# Minibinder substitutions against a hemipteran pyridoxal kinase

Target, pyridoxal kinase from Hemiptera: MEPARVLSIQSHVVRGYVGNKSATFPLQLLGFEVDAINSVQLSNHTGYEHFQGQILDENDLEVLFNSLRKNNLLHYSHLLTGYIGSPSFLQKVASAVKELKSINPKLRYVCDPVMGDDGKMYVPESLLPIYKETILPLADVITPNQYELELLSGRSITSVDDAWSAIESFHSKVAKL

Starting binder: RRLIIEVVLGGAKKNFFDLAELIENLDEFDDDDLVVFFRSPSGSSSSVRVYINGKPVPFPFKKLKKR

Folding the sequences together gives this model.
């Protein structure tokens, strides 16, 4: 039996908890092997007065995938993605999902479609169509907040009933793809 | 094709232990199930309500897990 192994492409901070730093320990407690790609590594979250670090681009992601591929190490049961700041990186993630699923057709893709909150979009608007048209058909789980569900569904949500209507309309379209 | 949705409402915080629990149990759901998690604020923390095809189910999934 191969152990369950998660590839997690998310942000990281030295001080604090975001993305990979938040997700890794709970998964390890449940017995998952976790391989992290820190797509963003910052000193701290961007709410502080000062922050610095490194941001991987799509070529950096391919460099890592190329070596993992050559060593026959792209065997994952799950893929997790979180914050993504550029459309070219998100397109590269879509390509990576397809490759990982070709290697393991049972792979489950868990996508946090981070785009904004409280009516404010803090990623490029060009990510929305990529999420809707390219990423959602590949995802097995999505974890939007209320605003992100509004963006994905094209509906205003002011109640739990609105959220249900948005989800049902949205699920019908995505499940048919 | 199954799509599982966790909606974070009303400024509730994500809980990565709940996410890990979901991930552990993903294969327990039928491919045609609509599985929805509503995460809402509850005092100083959050509460989760889980529905499969519109019917409430318990969470965490301890009773759903097979050996």
């Amino acid at each position: 039996m191969e152990p369950a192994r998660v590839l997690s492409i998310q942000s990281h901070v030295v001080r604090g908890y975001v993305g990979n730093k938040s997700a890794t320990f709970p998964l390890q407690l449940l017995g998952f092997e976790v391989d992290a790609i820190n797509s963003v590594q910052l000193s701290n979250h961007t709410g502080y007065e000062h922050f610095q670090g490194q941001i991987l681009d799509e070529n950096d992601l391919e460099v890592l995938f190329n070596s993992l591929r050559k060593n026959n190490l792209l065997h994952y049961s799950h893929l997790l993605t979180g914050y993504i700041g550029s459309p070219s990186f998100l397109q590269k993630v879509a390509s990576a999902v397809k490759e990982l699923k070709s290697i393991n057709p049972k792979l489950r893709y868990v996508c946090d479609p981070v785009m904004g909150d409280d009516g404010k979009m803090y990623v490029p608007e060009s990510l929305l169509p990529i999420y809707k048209e390219t990423i959602l058909p590949l995802a097995d789980v999505i974890t939007p907040n209320q605003y992100e569900l509004e963006l994905l569904s094209g509906r205003s949500i002011t109640s739990v009933d609105d959220a249900w209507s948005a989800i049902e309309s949205f699920h019908s379209k995505v499940a048919k793809l | 094709r199954r799509l599982i949705i966790e909606v974070v409402l009303g400024g509730a915080k994500k809980n990565f232990f709940d996410l890990a629990e979901l991930i552990e149990n993903l294969d327990e759901f039928d491919d045609d199930d609509l599985v929805v998690f509503f995460r809402s604020p509850s005092g100083s923390s959050s509460s989760v309500r889980v529905y499969i095809n519109g019917k409430p189910v318990p969470f965490p999934f301890k009773k759903l897990k097979k050996r």

All structures and effects on binding here were computed, not measured.

## The first strand and its neighbours

Trial 1 changed the binder's I to V at position 5, and the predicted effect on affinity was beneficial. This first-strand residue kept the target's I142, P144 and I167 but let go of F170, while binder G10 gained a backbone hydrogen bond to target Q146. The smaller side chain may have let the strand settle better. The substitution was carried forward.

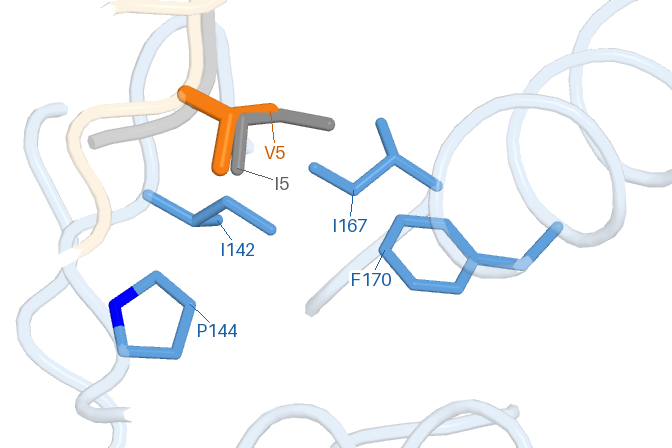
I to V at position 5, with the old side chain gray, the new one orange, and target I142, P144, I167 and F170 blue. Here and below, any dashes link polar atoms that lie close in one sampled model; the text counts only contacts that most of the models share.

Trial 2 combined I to Q at position 4, I to L at 23 and D to W at 27, and was flagged as probably far looser than the best design so far. Binder I4 had paired with the target's backbone and touched its V141, helical I23 had filled a largely hydrophobic pocket, and D27 had formed a salt bridge with target R108. The variant could not be placed reliably, leaving the cause open.

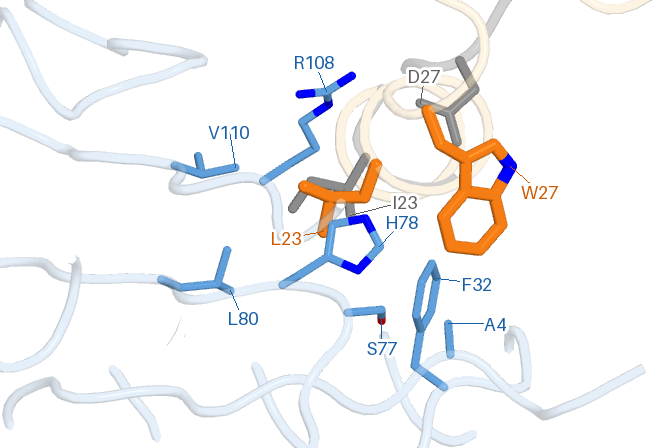
I to L at 23 and D to W at 27, with target F32, H78, L80, R108 and V110.

For trial 3, E to V at position 6 with V to W at 36, the bottom line was poorer predicted binding. The valine kept the backbone bond to target I142 and added T143. The second-strand tryptophan reached target E168 as well as W164 and I167, but binder L34 lost target I167, possibly through crowding.

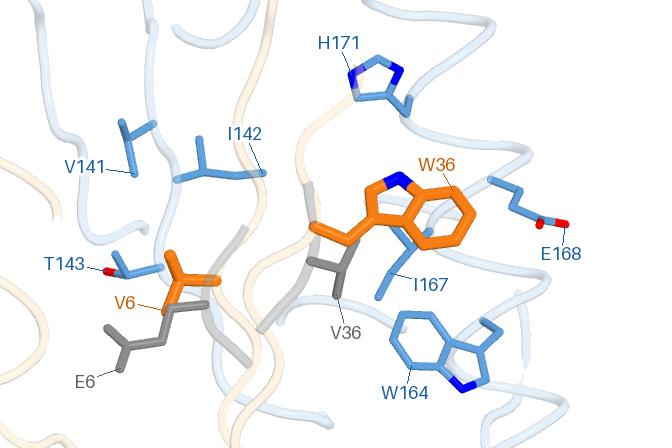
E to V at 6 and V to W at 36, with target I142, T143, W164, I167 and E168.

With L to E at position 3 in trial 4, engagement was expected to be severely impaired. The leucine had rested against target H171, and no dependable complex emerged without it. A carboxylate may be unwelcome so near target D140.

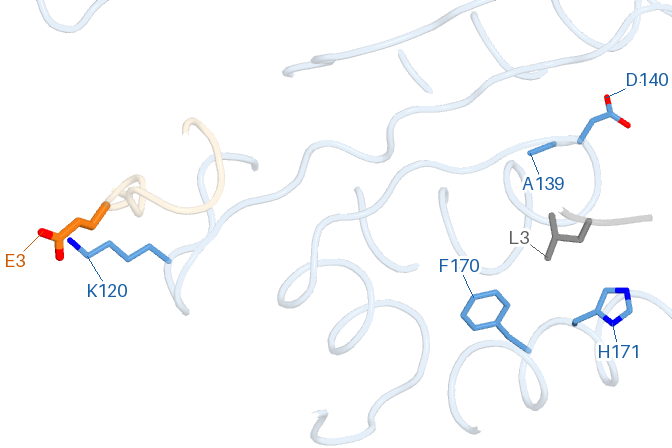
L to E at 3, overlaid on the earlier design's pose, with target D140, F170 and H171.

Trial 5 made V to F at position 5, V to N at 8 and A to I at 20, with a strongly detrimental predicted effect. The phenylalanine traded target P144 for F170 and H171, while the asparagine kept backbone pairing but lost N145. The helical isoleucine shifted from target P26 toward L30, and binder I23 lost target L27 and F32. Extra bulk at 5 or 20 may have displaced the binder.

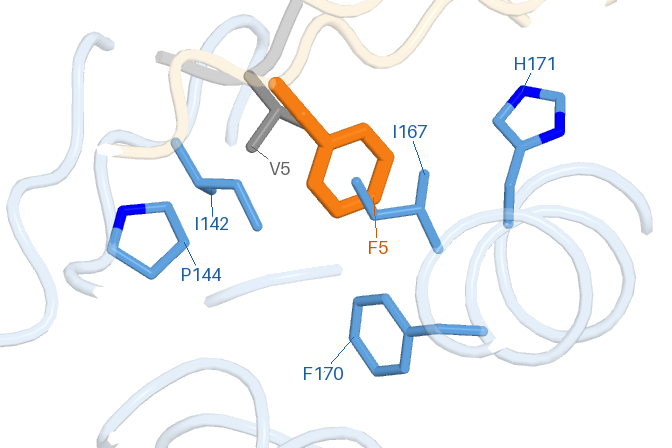
V to F at 5, with target I142, P144, I167, F170 and H171.

Trial 6, V to T at position 8 with F to M at 38, was flagged as probably tighter than the best design so far. The threonine, a good strand former, gave up target N145 but made backbone bonds to P144 as well as Q146. The flexible second-strand methionine stayed against target V160 and W164, without A163. Binder L3 also gained target A139, D140 and V141. Both substitutions were kept, their contributions unresolved.

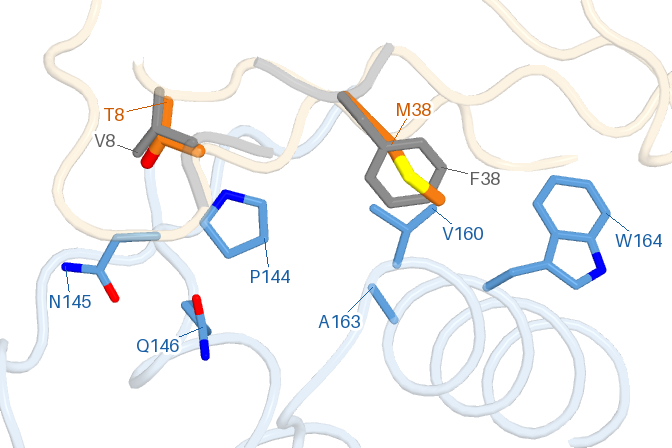
V to T at 8 and F to M at 38, with target P144, Q146, V160 and W164.

## The helix and the strand beside it

The bottom line on trial 7, I to V at position 4 with F to I at 16, was weaker modelled binding. The valine preserved the backbone bonds to target D140 and I142 and the contact with V141. The isoleucine exchanged target S22 for P26 while keeping A23. Its β-branching may suit a helix poorly, though neither substitution was isolated.

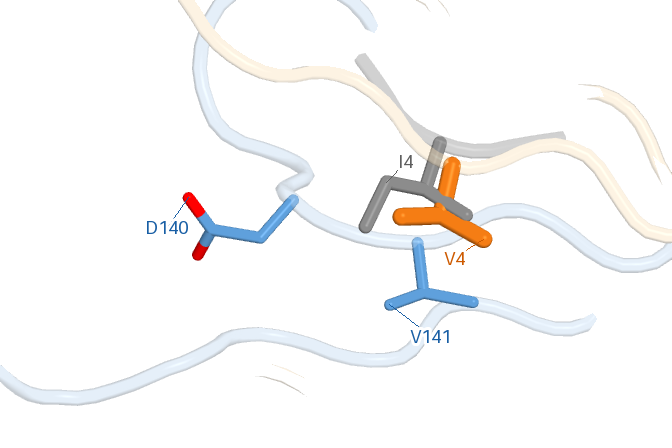
I to V at 4, with target D140 and V141.

When trial 8 made I to L at position 23 alone, engagement was predicted to be heavily impaired. Isoleucine had touched target L27, F32, H78, L80 and V110, whereas leucine retained only F32 and H78. Since the two are isomers, this pocket appeared sensitive to shape.

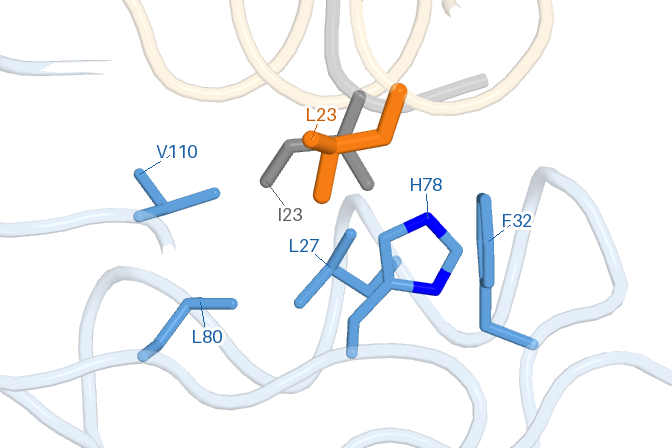
I to L at 23, with target L27, F32, H78, L80 and V110.

Trial 9 made F to Q at position 16, N to R at 25 and D to E at 30, and the computed effect on affinity was beneficial. Glutamine kept target S22 and A23, and its polar, helix-friendly side chain may suit that surface. Binder positions 25 and 30 made no lasting target contact before or after. Elsewhere, binder R1 gained a backbone bond to target H171, and K14 gained packing against target T143. All three substitutions were carried forward, with no way to divide the credit.

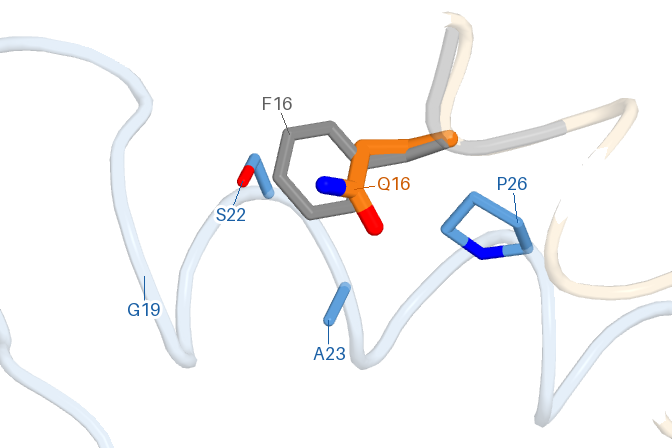
F to Q at 16, with target S22 and A23.

## The chain ends and interface margins

Trial 10, L to H at position 3, L to S at 9 and Y to F at 51, was flagged as probably much looser than the best design so far. Histidine hydrogen-bonded to target H171 but lost F170. Serine still touched target Q146, and the third-strand phenylalanine sat more firmly against W164. Losing the backbone bonds from binder R1 and G10 suggested that the first strand had loosened at both ends.

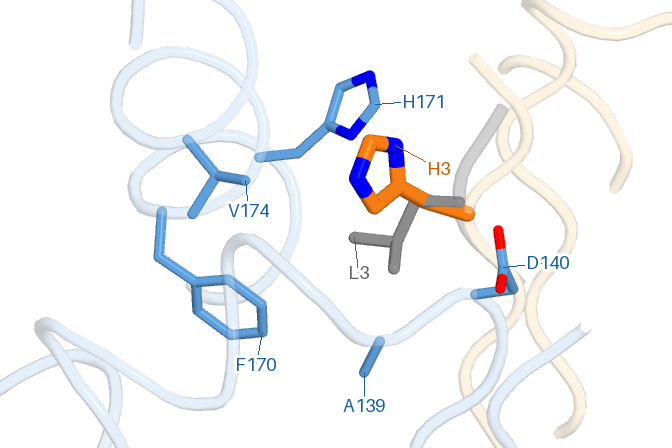
L to H at 3, with target D140, F170 and H171.

For trial 11, L to M at position 64, the bottom line was essentially unchanged predicted binding. Both hydrophobic side chains in this tail loop covered target P26, L29 and L30. Leucine was retained.

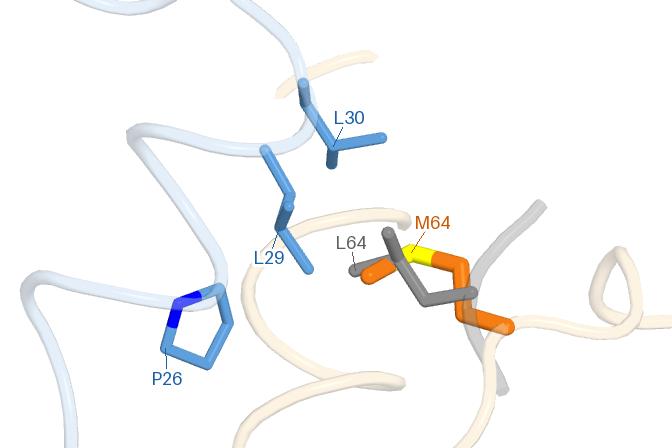
L to M at 64, with target P26, L29 and L30.

With I to V at position 4 and I to L at 23 in trial 12, engagement was expected to be impaired. Valine again preserved its contacts. Leucine this time held target H78, L80 and V110 but missed L27 and F32, again suggesting an incomplete fit. The contacts did not explain why the setback was smaller than in trial 8.

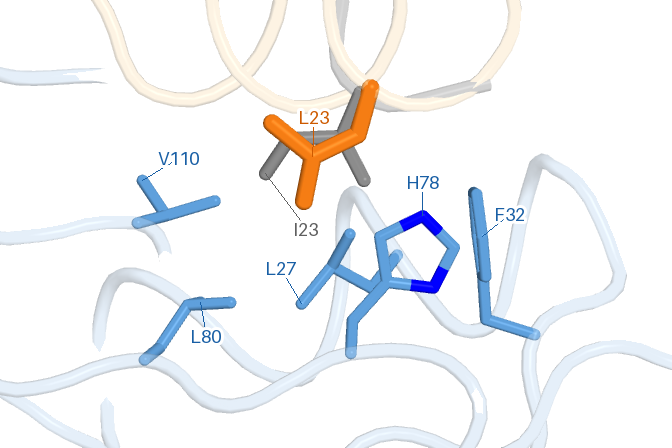
I to L at 23, with target L27, F32, H78, L80 and V110.

Trial 13 made R to G at position 1, L to E at 9 and V to K at 36, with a severely detrimental predicted effect. The original residues had contacted target H171, Q146 and the W164/I167 patch, respectively. No trustworthy arrangement was found. Placing lysine on that hydrophobic patch was one plausible cost.

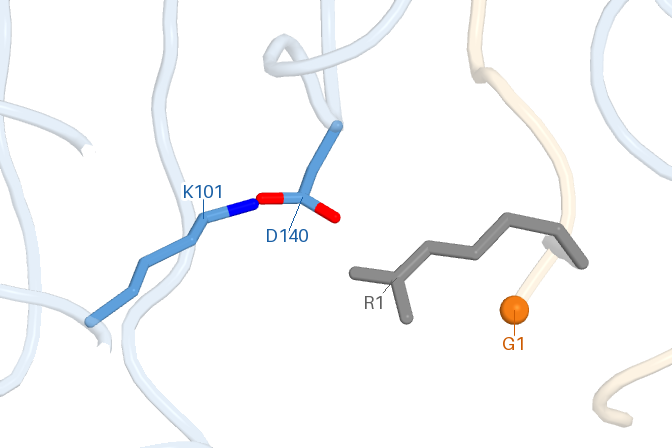
R to G at 1, with target K101 and D140.

Trial 14, R to K at position 1, L to V at 9 and F to A at 17, was flagged as probably indistinguishable from the best design so far. Lysine kept the bond to target H171 and added P137, A139 and V174. Valine only grazed target Q146 and A163, while the helical alanine lost F25 and scarcely reached P26. Gains and losses may have cancelled, and none of the substitutions was kept.

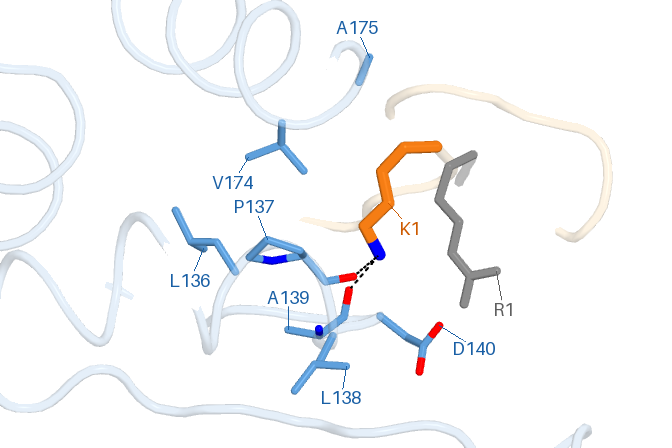
R to K at 1, with target P137, A139 and V174.

## The helix and its preceding loop

The bottom line on trial 15, K to E at position 14, L to F at 19 and A to T at 20, was much poorer predicted binding. Reversing the loop's charge removed the salt bridge to target D112 and the hydrogen bond to T143. Phenylalanine pressed against target L80 and V110, which leucine had at most brushed. Threonine traded target P26 and L27 for L30, and binder I23 lost target L27. Charge repulsion and a displaced helix could both have contributed.

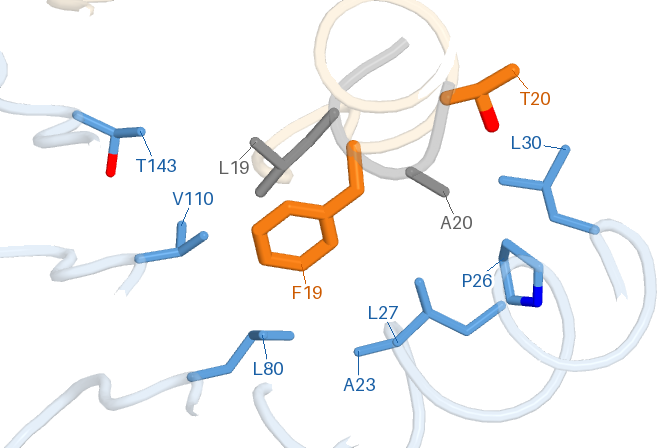
L to F at 19 and A to T at 20, with target P26, L27, L30, L80 and V110.

## What this target favors

The best design overall came from trial 9 and combined the substitutions of trials 1, 6 and 9. It was predicted to bind far better than the start, with a confidently modelled interface.

Its sequence: RRLIVEVTLGGAKKNQFDLAELIERLDEFEDDDLVVFMRSPSGSSSSVRVYINGKPVPFPFKKLKKR

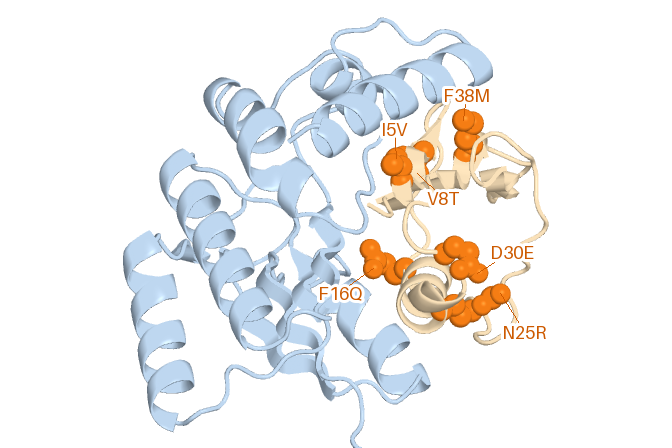
The whole final complex, with the target pale blue, the binder pale orange and side chains differing from the start as orange spheres.

The predictions favor a binder strand, positions 4 to 8, that pairs with the target's backbone from D140 to Q146. Single substitutions supported leucine over glutamate at binder position 3, compact valine over isoleucine at 5, and isoleucine over leucine at 23, in the pocket of target L27, F32, H78, L80 and V110.

Less certainly, because they changed in groups, the predictions favor a positive binder residue at 14 facing target D112, alanine at 20, and moderately sized hydrophobic residues at 36 and 38 against target W164. Binder T8 and Q16 belonged to improved designs, and position 64 accepted leucine or methionine. Extra bulk at binder positions 5, 20 or 36, an acid at 3 or 14, and a charge at 36 all accompanied weaker predicted binding and are best avoided.